# Nanobody mutations against a YafQ family toxin

The site on this YafQ family toxin protein poses a problem of mixed chemistry. Its helices and strand carry aromatic and aliphatic side chains interspersed with lysines and glutamates. Covering nonpolar surface is generally favorable, but stripping water from a charged or polar group is costly unless that group finds a new partner.

Target sequence: MLKIRYTPLFKRDYKKILKKHYNPKKFEQVMELLIHRRQSELTRIYKDHALTGKWQGFRELHIEKDWLLIYRIDSNKLTLTLTRTGKHDELL

Starting nanobody sequence: QLQLVESGGGLVQAGGSMRLSCAASGVINLYTMGWHRQAPGKQRELVAKIVLFIPYYDDSVKGRFTISRDNTKNTVYLQMNSLKVEDTAVYYCAARGFSNLAPTYWGQGTQVTVSS

Folding the sequences together gives this model.
Amino acid sequence: MLKIRYTPLFKRDYKKILKKHYNPKKFEQVMELLIHRRQSELTRIYKDHALTGKWQGFRELHIEKDWLLIYRIDSNKLTLTLTRTGKHDELL
Amino acid sequence: QLQLVESGGGLVQAGGSMRLSCAASGVINLYTMGWHRQAPGKQRELVAKIVLFIPYYDDSVKGRFTISRDNTKNTVYLQMNSLKVEDTAVYYCAARGFSNLAPTYWGQGTQVTVSS
């Protein structure tokens, strides 16, 4: 089971999401899959994929069409780092 | 199976302060952690909870109580300031997973008594 870290930017991003009336339960559903490493469901349901370029080594999924999560897993330390969240135009 | 053990309760004069601790047997960063209280003859009520890193408080304690968590020590805290006689209760630590069907794990409780 993964330990969770939050970057300072993620904390700011998530507070913004809460102000926009997004449903936090959808984020919690994704978290359940991430912490249990449910990769087939992450890929099929949330379009999880690796990022490239300046985001090399990070992954992205879509909590909703306009709600992204950028994260990283360190399998050796069993750590999930939540890096950014929000709309595509604001993050990428 | 998550086990929770509260500590830090006792007798305190009104206007005083007290800090409760809740030690968990495992990793807590995957849970919503909370403090509930039950006064004699009353129903158990939510006092404070922390969802991820966002705290929420009952209106009766807002501004006086602070919930916090230390995920490296698997511990959650309730700092209680400006205590009132009506804060007298057994205080319970709680942990709940993200699923709607997730069970709530409860501690055994710690008595807080506020004297005038």
């Amino acid at each position: 089971m993964l330990k969770i870290r939050y970057t300072p930017l993620f904390k700011r991003d998530y507070k913004k999401i809460l102000k926009k009336h997004y449903n936090p339960k959808k984020f919690e559903q994704v978290m359940e899959l991430l912490i249990h490493r449910r990769q087939s469901e992450l890929t099929r349901i949330y379009k999880d994929h690796a990022l490239t370029g300046k985001w090399q080594g990070f992954r992205e999924l879509h909590i909703e069409k306009d709600w992204l999560l950028i994260y990283r897993i360190d399998s050796n330390k069993l750590t999930l780092t939540l890096t950014r969240t929000g709309k595509h135009d604001e993050l990428l | 199976q998550l086990q929770l053990v509260e500590s830090g309760g006792g007798l305190v004069q009104a206007g005083g302060s007290m800090r409760l601790s809740c030690a968990a047997s495992g990793v807590i960063n995957l849970y919503t952690m909370g403090w509930h209280r039950q006064a004699p003859g009353k129903q158990r009520e939510l006092v404070a909870k922390i969802v991820l890193f966002i705290p929420y408080y009952d209106d009766s304690v807002k501004g006086r109580f602070t919930i916090s968590r230390d995920n490296t020590k698997n511990t959650v805290y309730l700092q209680m300031n400006s205590l009132k006689v009506e804060d007298t209760a057994v205080y319970y630590c709680a942990a709940r997973g993200f699923s709607n069907l997730a069970p709530t794990y409860w501690g055994q409780g710690t008595q807080v008594t506020v004297s005038s």

All structures and binding effects described here are computed rather than measured. Residues are numbered sequentially along each chain, without an antibody numbering scheme. Each variant is built from and compared with the baseline, the best design up to that point.

## Phenylalanine 53 to glutamate

This mutation in the binder's CDR2 loop is predicted to hurt binding. Phe53 nestles among the target's Tyr6, Phe10, Lys11, Tyr14 and Lys15, whereas the glutamate variant cannot be placed reliably. Despite the nearby lysines, a carboxylate is probably a poor substitute for a ring in such aromatic surroundings. Phe53 stays.

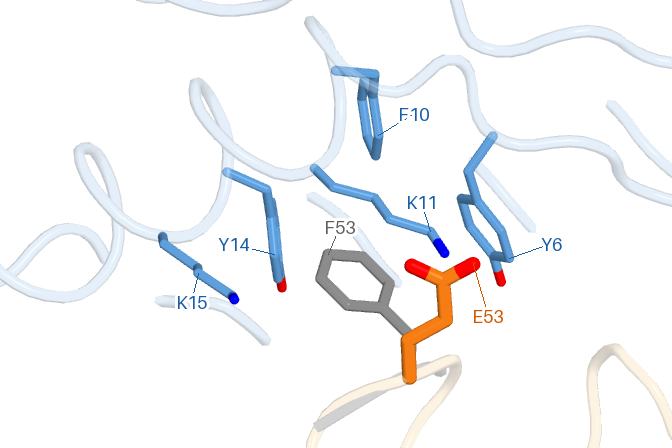
Phenylalanine 53 (gray) to glutamate (orange), laid onto the baseline pose, with target Tyr6, Phe10, Lys11, Tyr14 and Lys15 in blue. In every panel, a dashed line is a polar contact in that particular model; the discussion ignores those that don't recur across predictions.

## Phenylalanine 53 to tryptophan

Predicted affinity is reduced with tryptophan at the same position. No dependable pose emerges, but since tryptophan is also aromatic, the result suggests that this pocket selects for size and shape too. The baseline is unchanged.

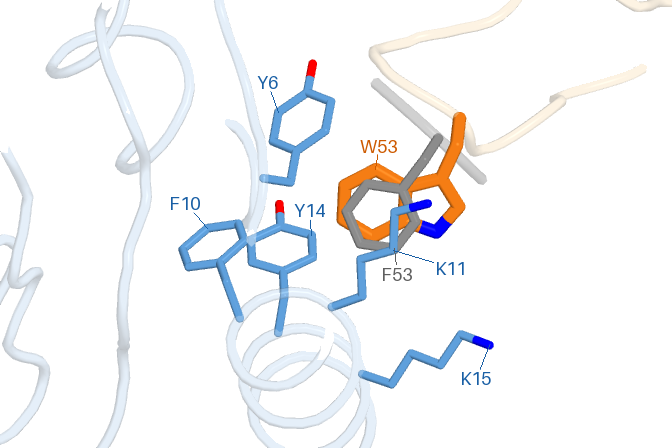
Phenylalanine 53 to tryptophan, with target Tyr6, Phe10 and Tyr14.

## Valine 51 to aspartate

Relative to the baseline, this CDR2 mutation sharply lowers predicted affinity. Val51 only grazes the target's Glu28, and the variant has no trustworthy pose. Repulsion between neighboring carboxylates is a plausible cause, and valine is kept.

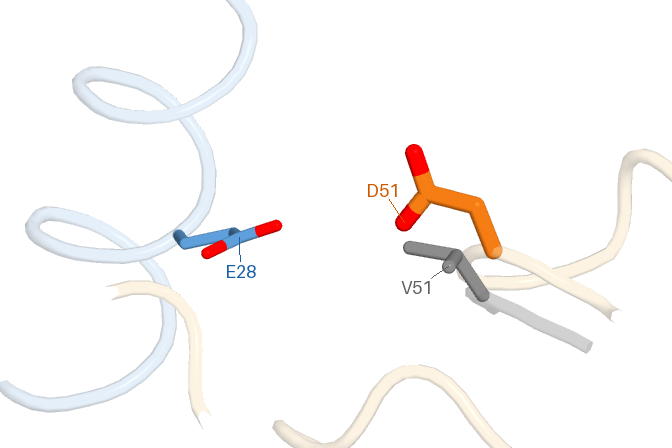
Valine 51 to aspartate, beside target Glu28.

## Leucine 30 to valine and phenylalanine 53 to leucine

This variant is predicted to be a weaker binder than the baseline. Leu30, in CDR1, rests against the target's Met1, Ile4 and Ile35, while Phe53 occupies the aromatic pocket. Both replacements are smaller, but with no reliable pose and two simultaneous changes, neither can take the blame. Neither is kept.

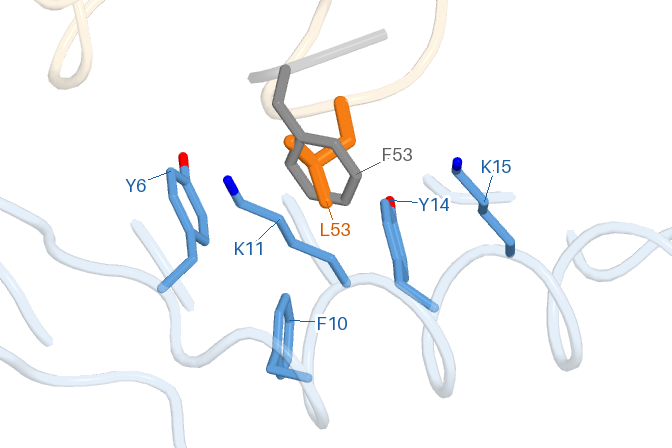
Phenylalanine 53 to leucine, with target Tyr6, Phe10 and Tyr14.

## Asparagine 29 to aspartate

The modelled grip on the target tightens with this CDR1 mutation. Asn29 merely brushes the target's Leu2, Lys3, Ile4 and Tyr6. Aspartate settles against Lys3 and Ile4, forming a salt bridge to the lysine and a hydrogen bond to the Ile4 backbone, and this firmer attachment to the strand may explain the gain.

Elsewhere, binder Leu30 shifts from target Met1 to Met31 and Glu32, and binder Asn71 gains a backbone hydrogen bond with Lys3. Binder Leu52 and Phe98 lose touch with target Tyr6 and Met31, respectively. Asp29 enters the baseline.

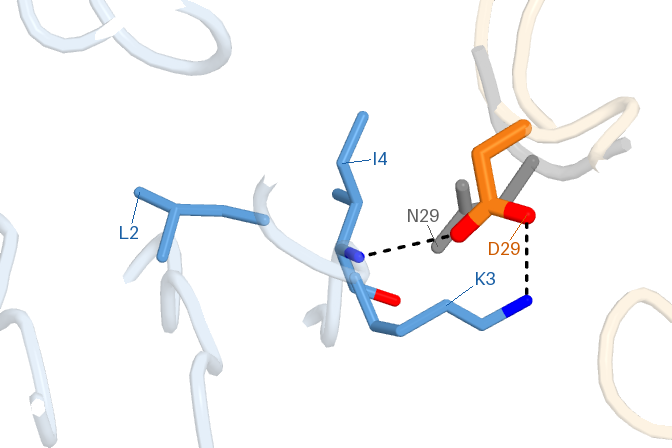
Asparagine 29 to aspartate, with target Leu2, Lys3 and Ile4.

## Phenylalanine 98 to asparagine

In the predictions, this CDR3 mutation seems not to matter for binding. The Phe98 ring lies against the target's Glu28, whereas asparagine hydrogen-bonds to that residue's backbone. One interaction may roughly pay for the other. The baseline retains Phe98.

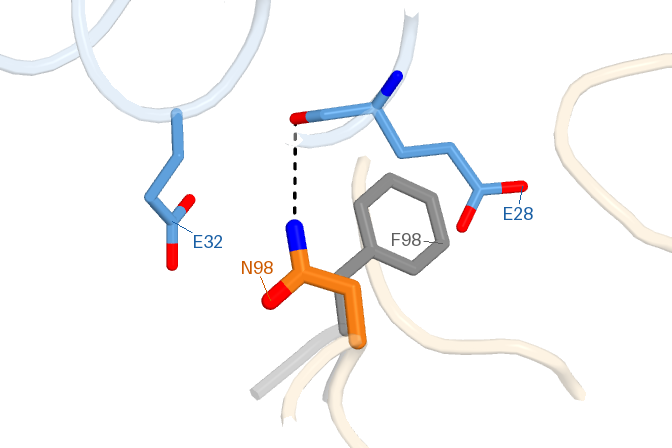
Phenylalanine 98 to asparagine, with target Glu28 and Glu32.

## Aspartate 29 to serine and tyrosine 56 to serine

Computed affinity improves after these two mutations. Ser29 gives up the salt bridge to target Lys3 but still touches Ile4 and hydrogen-bonds to its backbone. In CDR2, Tyr56 only skims target Leu18, and Ser56 makes no lasting contact.

Binder Val27 now meets Lys3 as the Asn71 hydrogen bond disappears, and binder Leu30 and Leu52 return to target Met1 and Tyr6, respectively. This comparison alone cannot divide the credit. Both serines are carried forward.

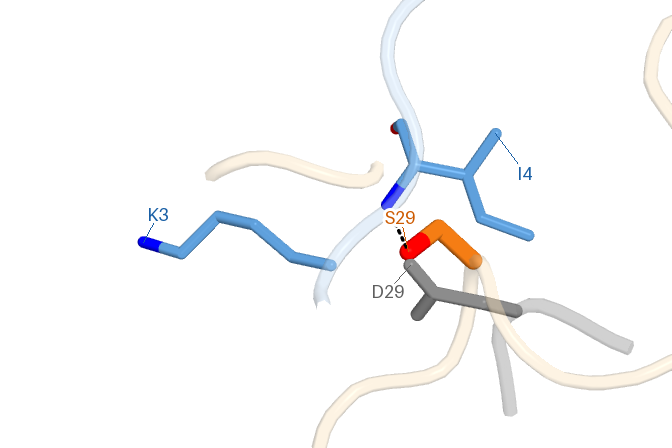
Aspartate 29 to serine, with target Lys3 and Ile4.

## Phenylalanine 53 to tryptophan and serine 99 to methionine

Against the new baseline, this pair greatly lowers predicted affinity. Ser99, in CDR3, sits against the target's Glu32, and Phe53 fills its pocket. Enlarging both may crowd the interface, although no reliable pose confirms this. Tryptophan is already disfavored alone, and methionine's share is unknown. Both are dropped.

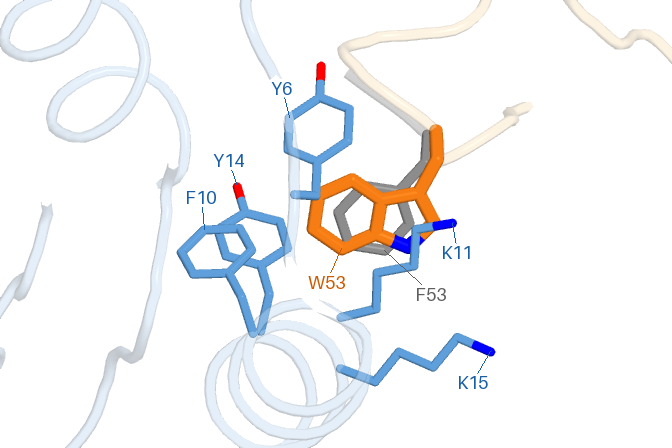
Phenylalanine 53 to tryptophan, with target Tyr6, Phe10, Lys11, Tyr14 and Lys15.

## Serine 29 to aspartate

Restoring aspartate gives a weaker predicted binder. The salt bridge to target Lys3 returns and the bond to the Ile4 backbone persists, but binder Leu52 and Ile54 lose target Tyr6 and Tyr14, respectively. Binder Leu30 again shifts toward target Met31 and Glu32.

Because Ser56 is present in both designs, this comparison isolates position 29 and favors serine, which stays. The salt bridge may cost more in packing elsewhere than it repays.

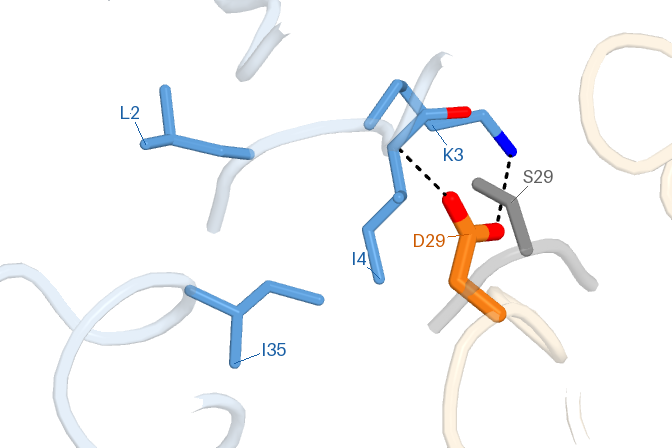
Serine 29 to aspartate, with target Leu2, Lys3, Ile4 and Ile35.

## Valine 51 to aspartate and isoleucine 54 to glutamate

The modelled grip loosens drastically with these CDR2 mutations. In the baseline, Val51 leans on the target's Glu28, and Ile54 covers its Tyr14, Lys15 and Leu18. The variant finds no convincing pose, plausibly because charges replace nonpolar contacts. Aspartate alone is heavily disfavored, so glutamate's contribution is unclear. Neither is kept.

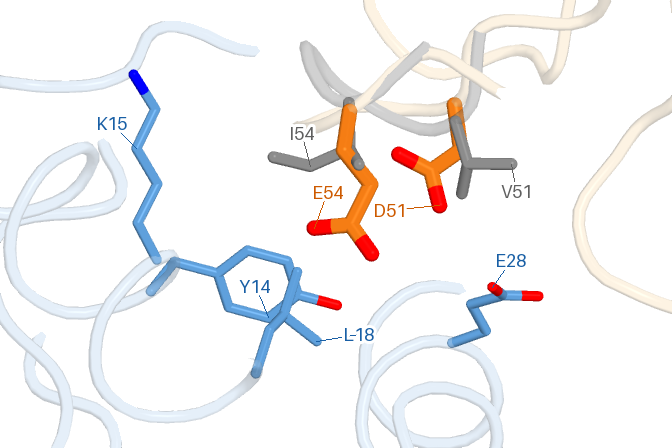
Valine 51 to aspartate and isoleucine 54 to glutamate, laid onto the baseline pose, with target Tyr14, Lys15, Leu18 and Glu28.

## Serine 29 to isoleucine

This mutation is predicted to hurt binding severely. Ser29 hydrogen-bonds to the backbone of target Ile4, whereas the isoleucine variant cannot be positioned with confidence. A bulky, branched, nonpolar side chain probably fits poorly so close to the strand. Serine remains.

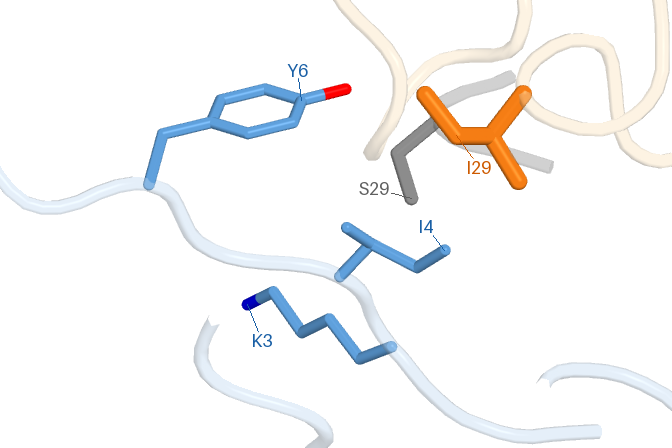
Serine 29 to isoleucine, with target Lys3, Ile4 and Tyr6.

## Leucine 30 to glycine

Predicted affinity improves after this mutation. Leu30 contacts the target's Met1, Ile4 and Ile35. Glycine scarcely reaches the two isoleucines, and binder Tyr31 takes over at Met1. The contacts do not readily explain the gain, though glycine's backbone freedom might let CDR1 settle with less strain. Gly30 joins the baseline.

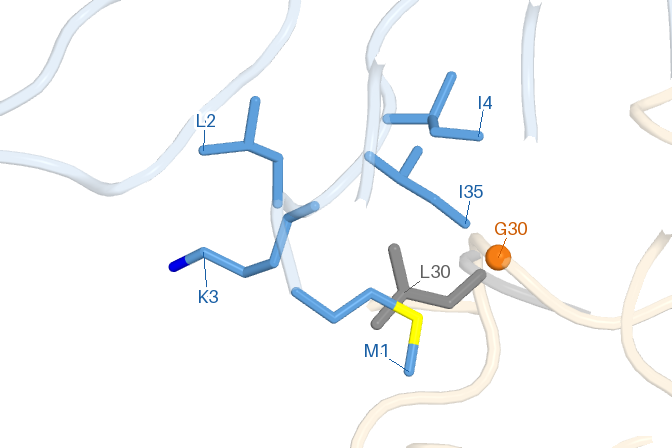
Leucine 30 to glycine, with target Met1, Ile4 and Ile35.

## Isoleucine 54 to threonine

Threonine here lowers computed affinity far below the baseline. Ile54 lies across the target's Tyr14, Lys15 and Leu18, but the smaller, more polar threonine only brushes Tyr14 and Leu18. Binder Leu52 also trades target Tyr6 and Tyr14 for Ile4, and binder Phe53 loses Lys15. Isoleucine thus appears to help seat the whole loop, and it is retained.

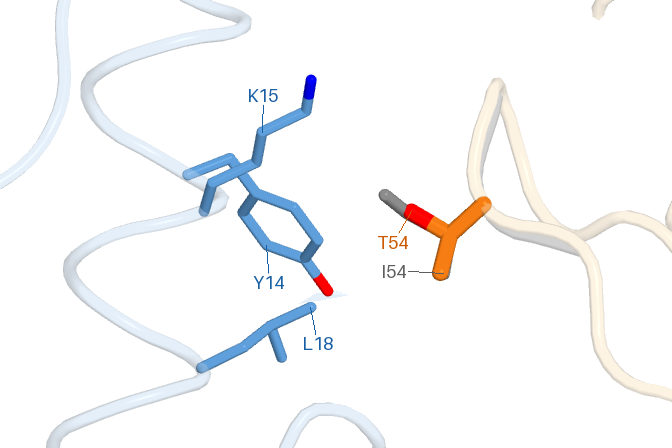
Isoleucine 54 to threonine, with target Tyr14, Lys15 and Leu18.

## Serine 29 to asparagine and glycine 30 to asparagine

This variant is expected to bind more weakly than the baseline. Asn29 keeps the hydrogen bond to target Ile4 and touches Lys3. Asn30 bonds to the target backbone at Leu2 and Ile4 and contacts Ile4 and Ile35.

However, binder Tyr31, Val51 and Leu52 lose target Met1, Glu28 and Tyr14, respectively. The added hydrogen bonds may not repay that disruption. Neither mutation can be singled out, and both are dropped.

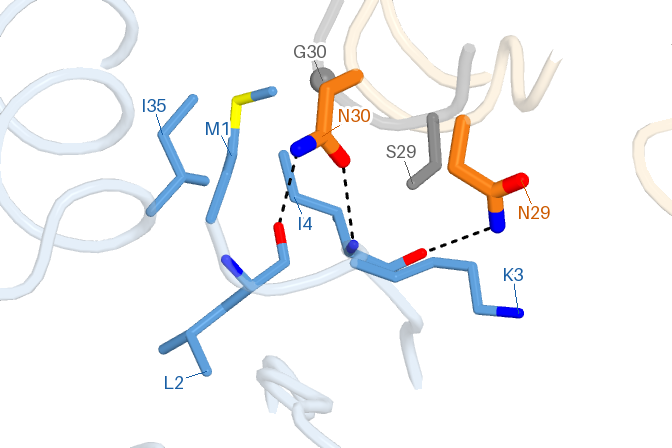
Serine 29 and glycine 30 to asparagine, with target Met1, Leu2, Lys3, Ile4 and Ile35.

## Valine 51 to aspartate, with Gly30 present

The predicted grip loosens greatly on this baseline. Valine rests against the target's Glu28, and this time the model places Asp51 close to that negative charge, supporting the earlier inference of repulsion. Val51 stays.

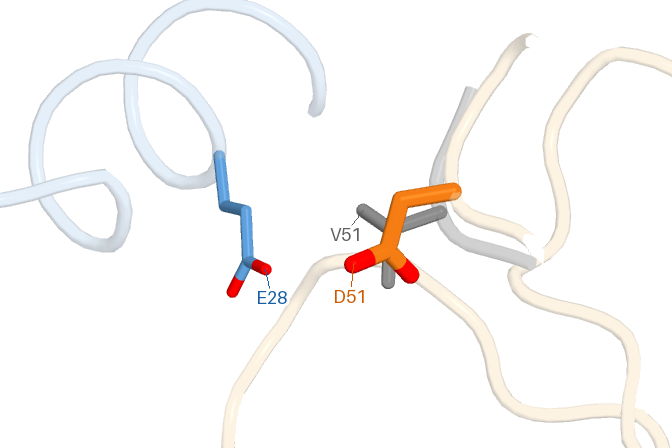
Valine 51 to aspartate, with target Glu28.

## Tyrosine 31 to phenylalanine

This CDR1 mutation seems to make little difference to predicted binding. Tyr31 lies against the target's Met1, while phenylalanine makes only glancing contact. Neither the hydroxyl nor the closer contact appears essential. The baseline keeps tyrosine.

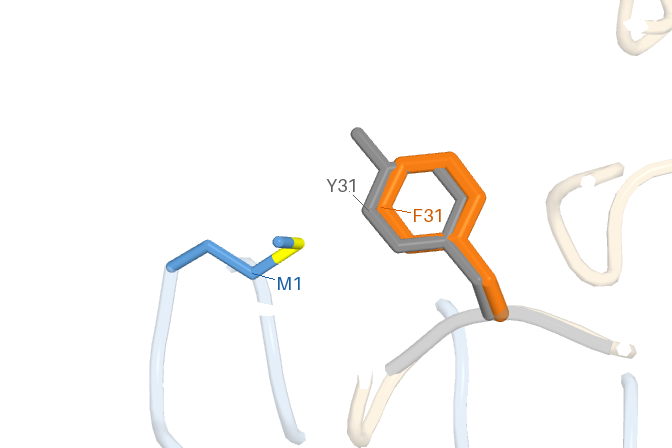
Tyrosine 31 to phenylalanine, with target Met1.

## Valine 51 to isoleucine and phenylalanine 98 to methionine

Computed affinity is much reduced after these mutations. Ile51 still meets the target's Glu28, and Met98 touches Glu28 and Met31 just as phenylalanine does. The contacts therefore do not explain the loss, and neither mutation is tested alone. Neither is carried forward.

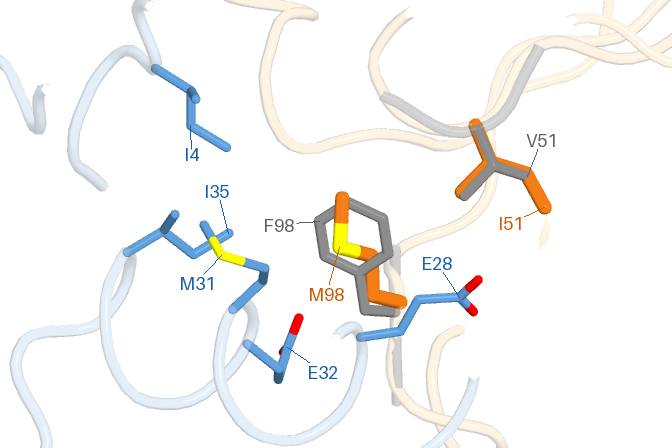
Valine 51 to isoleucine and phenylalanine 98 to methionine, with target Glu28, Met31 and Glu32.

## The final design

The best design overall carries asparagine 29 to serine, leucine 30 to glycine and tyrosine 56 to serine. It is predicted to bind far better than the start, and its interface is modelled with confidence.

Final sequence: QLQLVESGGGLVQAGGSMRLSCAASGVISGYTMGWHRQAPGKQRELVAKIVLFIPSYDDSVKGRFTISRDNTKNTVYLQMNSLKVEDTAVYYCAARGFSNLAPTYWGQGTQVTVSS

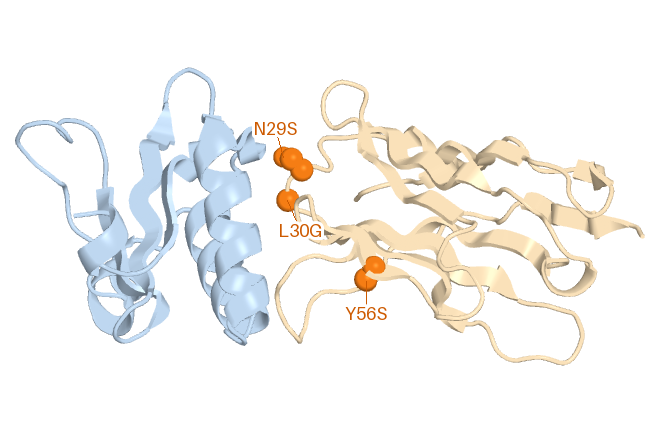
The final complex, with the target pale blue, the binder pale orange and the side chains that differ from the start as orange spheres.

## What this target wants from a binder

The predictions favor a nonpolar CDR2 core. Binder Phe53 fills the pocket around target Tyr6, Phe10 and Tyr14, Ile54 covers target Tyr14, Lys15 and Leu18, and Leu52, never varied, reaches target Tyr6, Tyr14 and Phe27. Valine is favored at binder position 51, beside target Glu28.

In CDR1, they favor a small polar residue at 29 that hydrogen-bonds to the target's Ile4 backbone, with serine the best tried, and glycine over leucine at 30. Binder Val27 and Tyr31 cover target Lys3 and Met1, while Phe98 and Ser99 meet the helical surface around target Glu28 and Glu32. Phenylalanine at 31 and asparagine at 98 are each tolerated.

The predictions argue against negative charge at binder position 51, glutamate or tryptophan at 53, a smaller polar residue at 54 and nonpolar bulk at 29. They also caution against adding a salt bridge or hydrogen bond at the expense of CDR2 packing.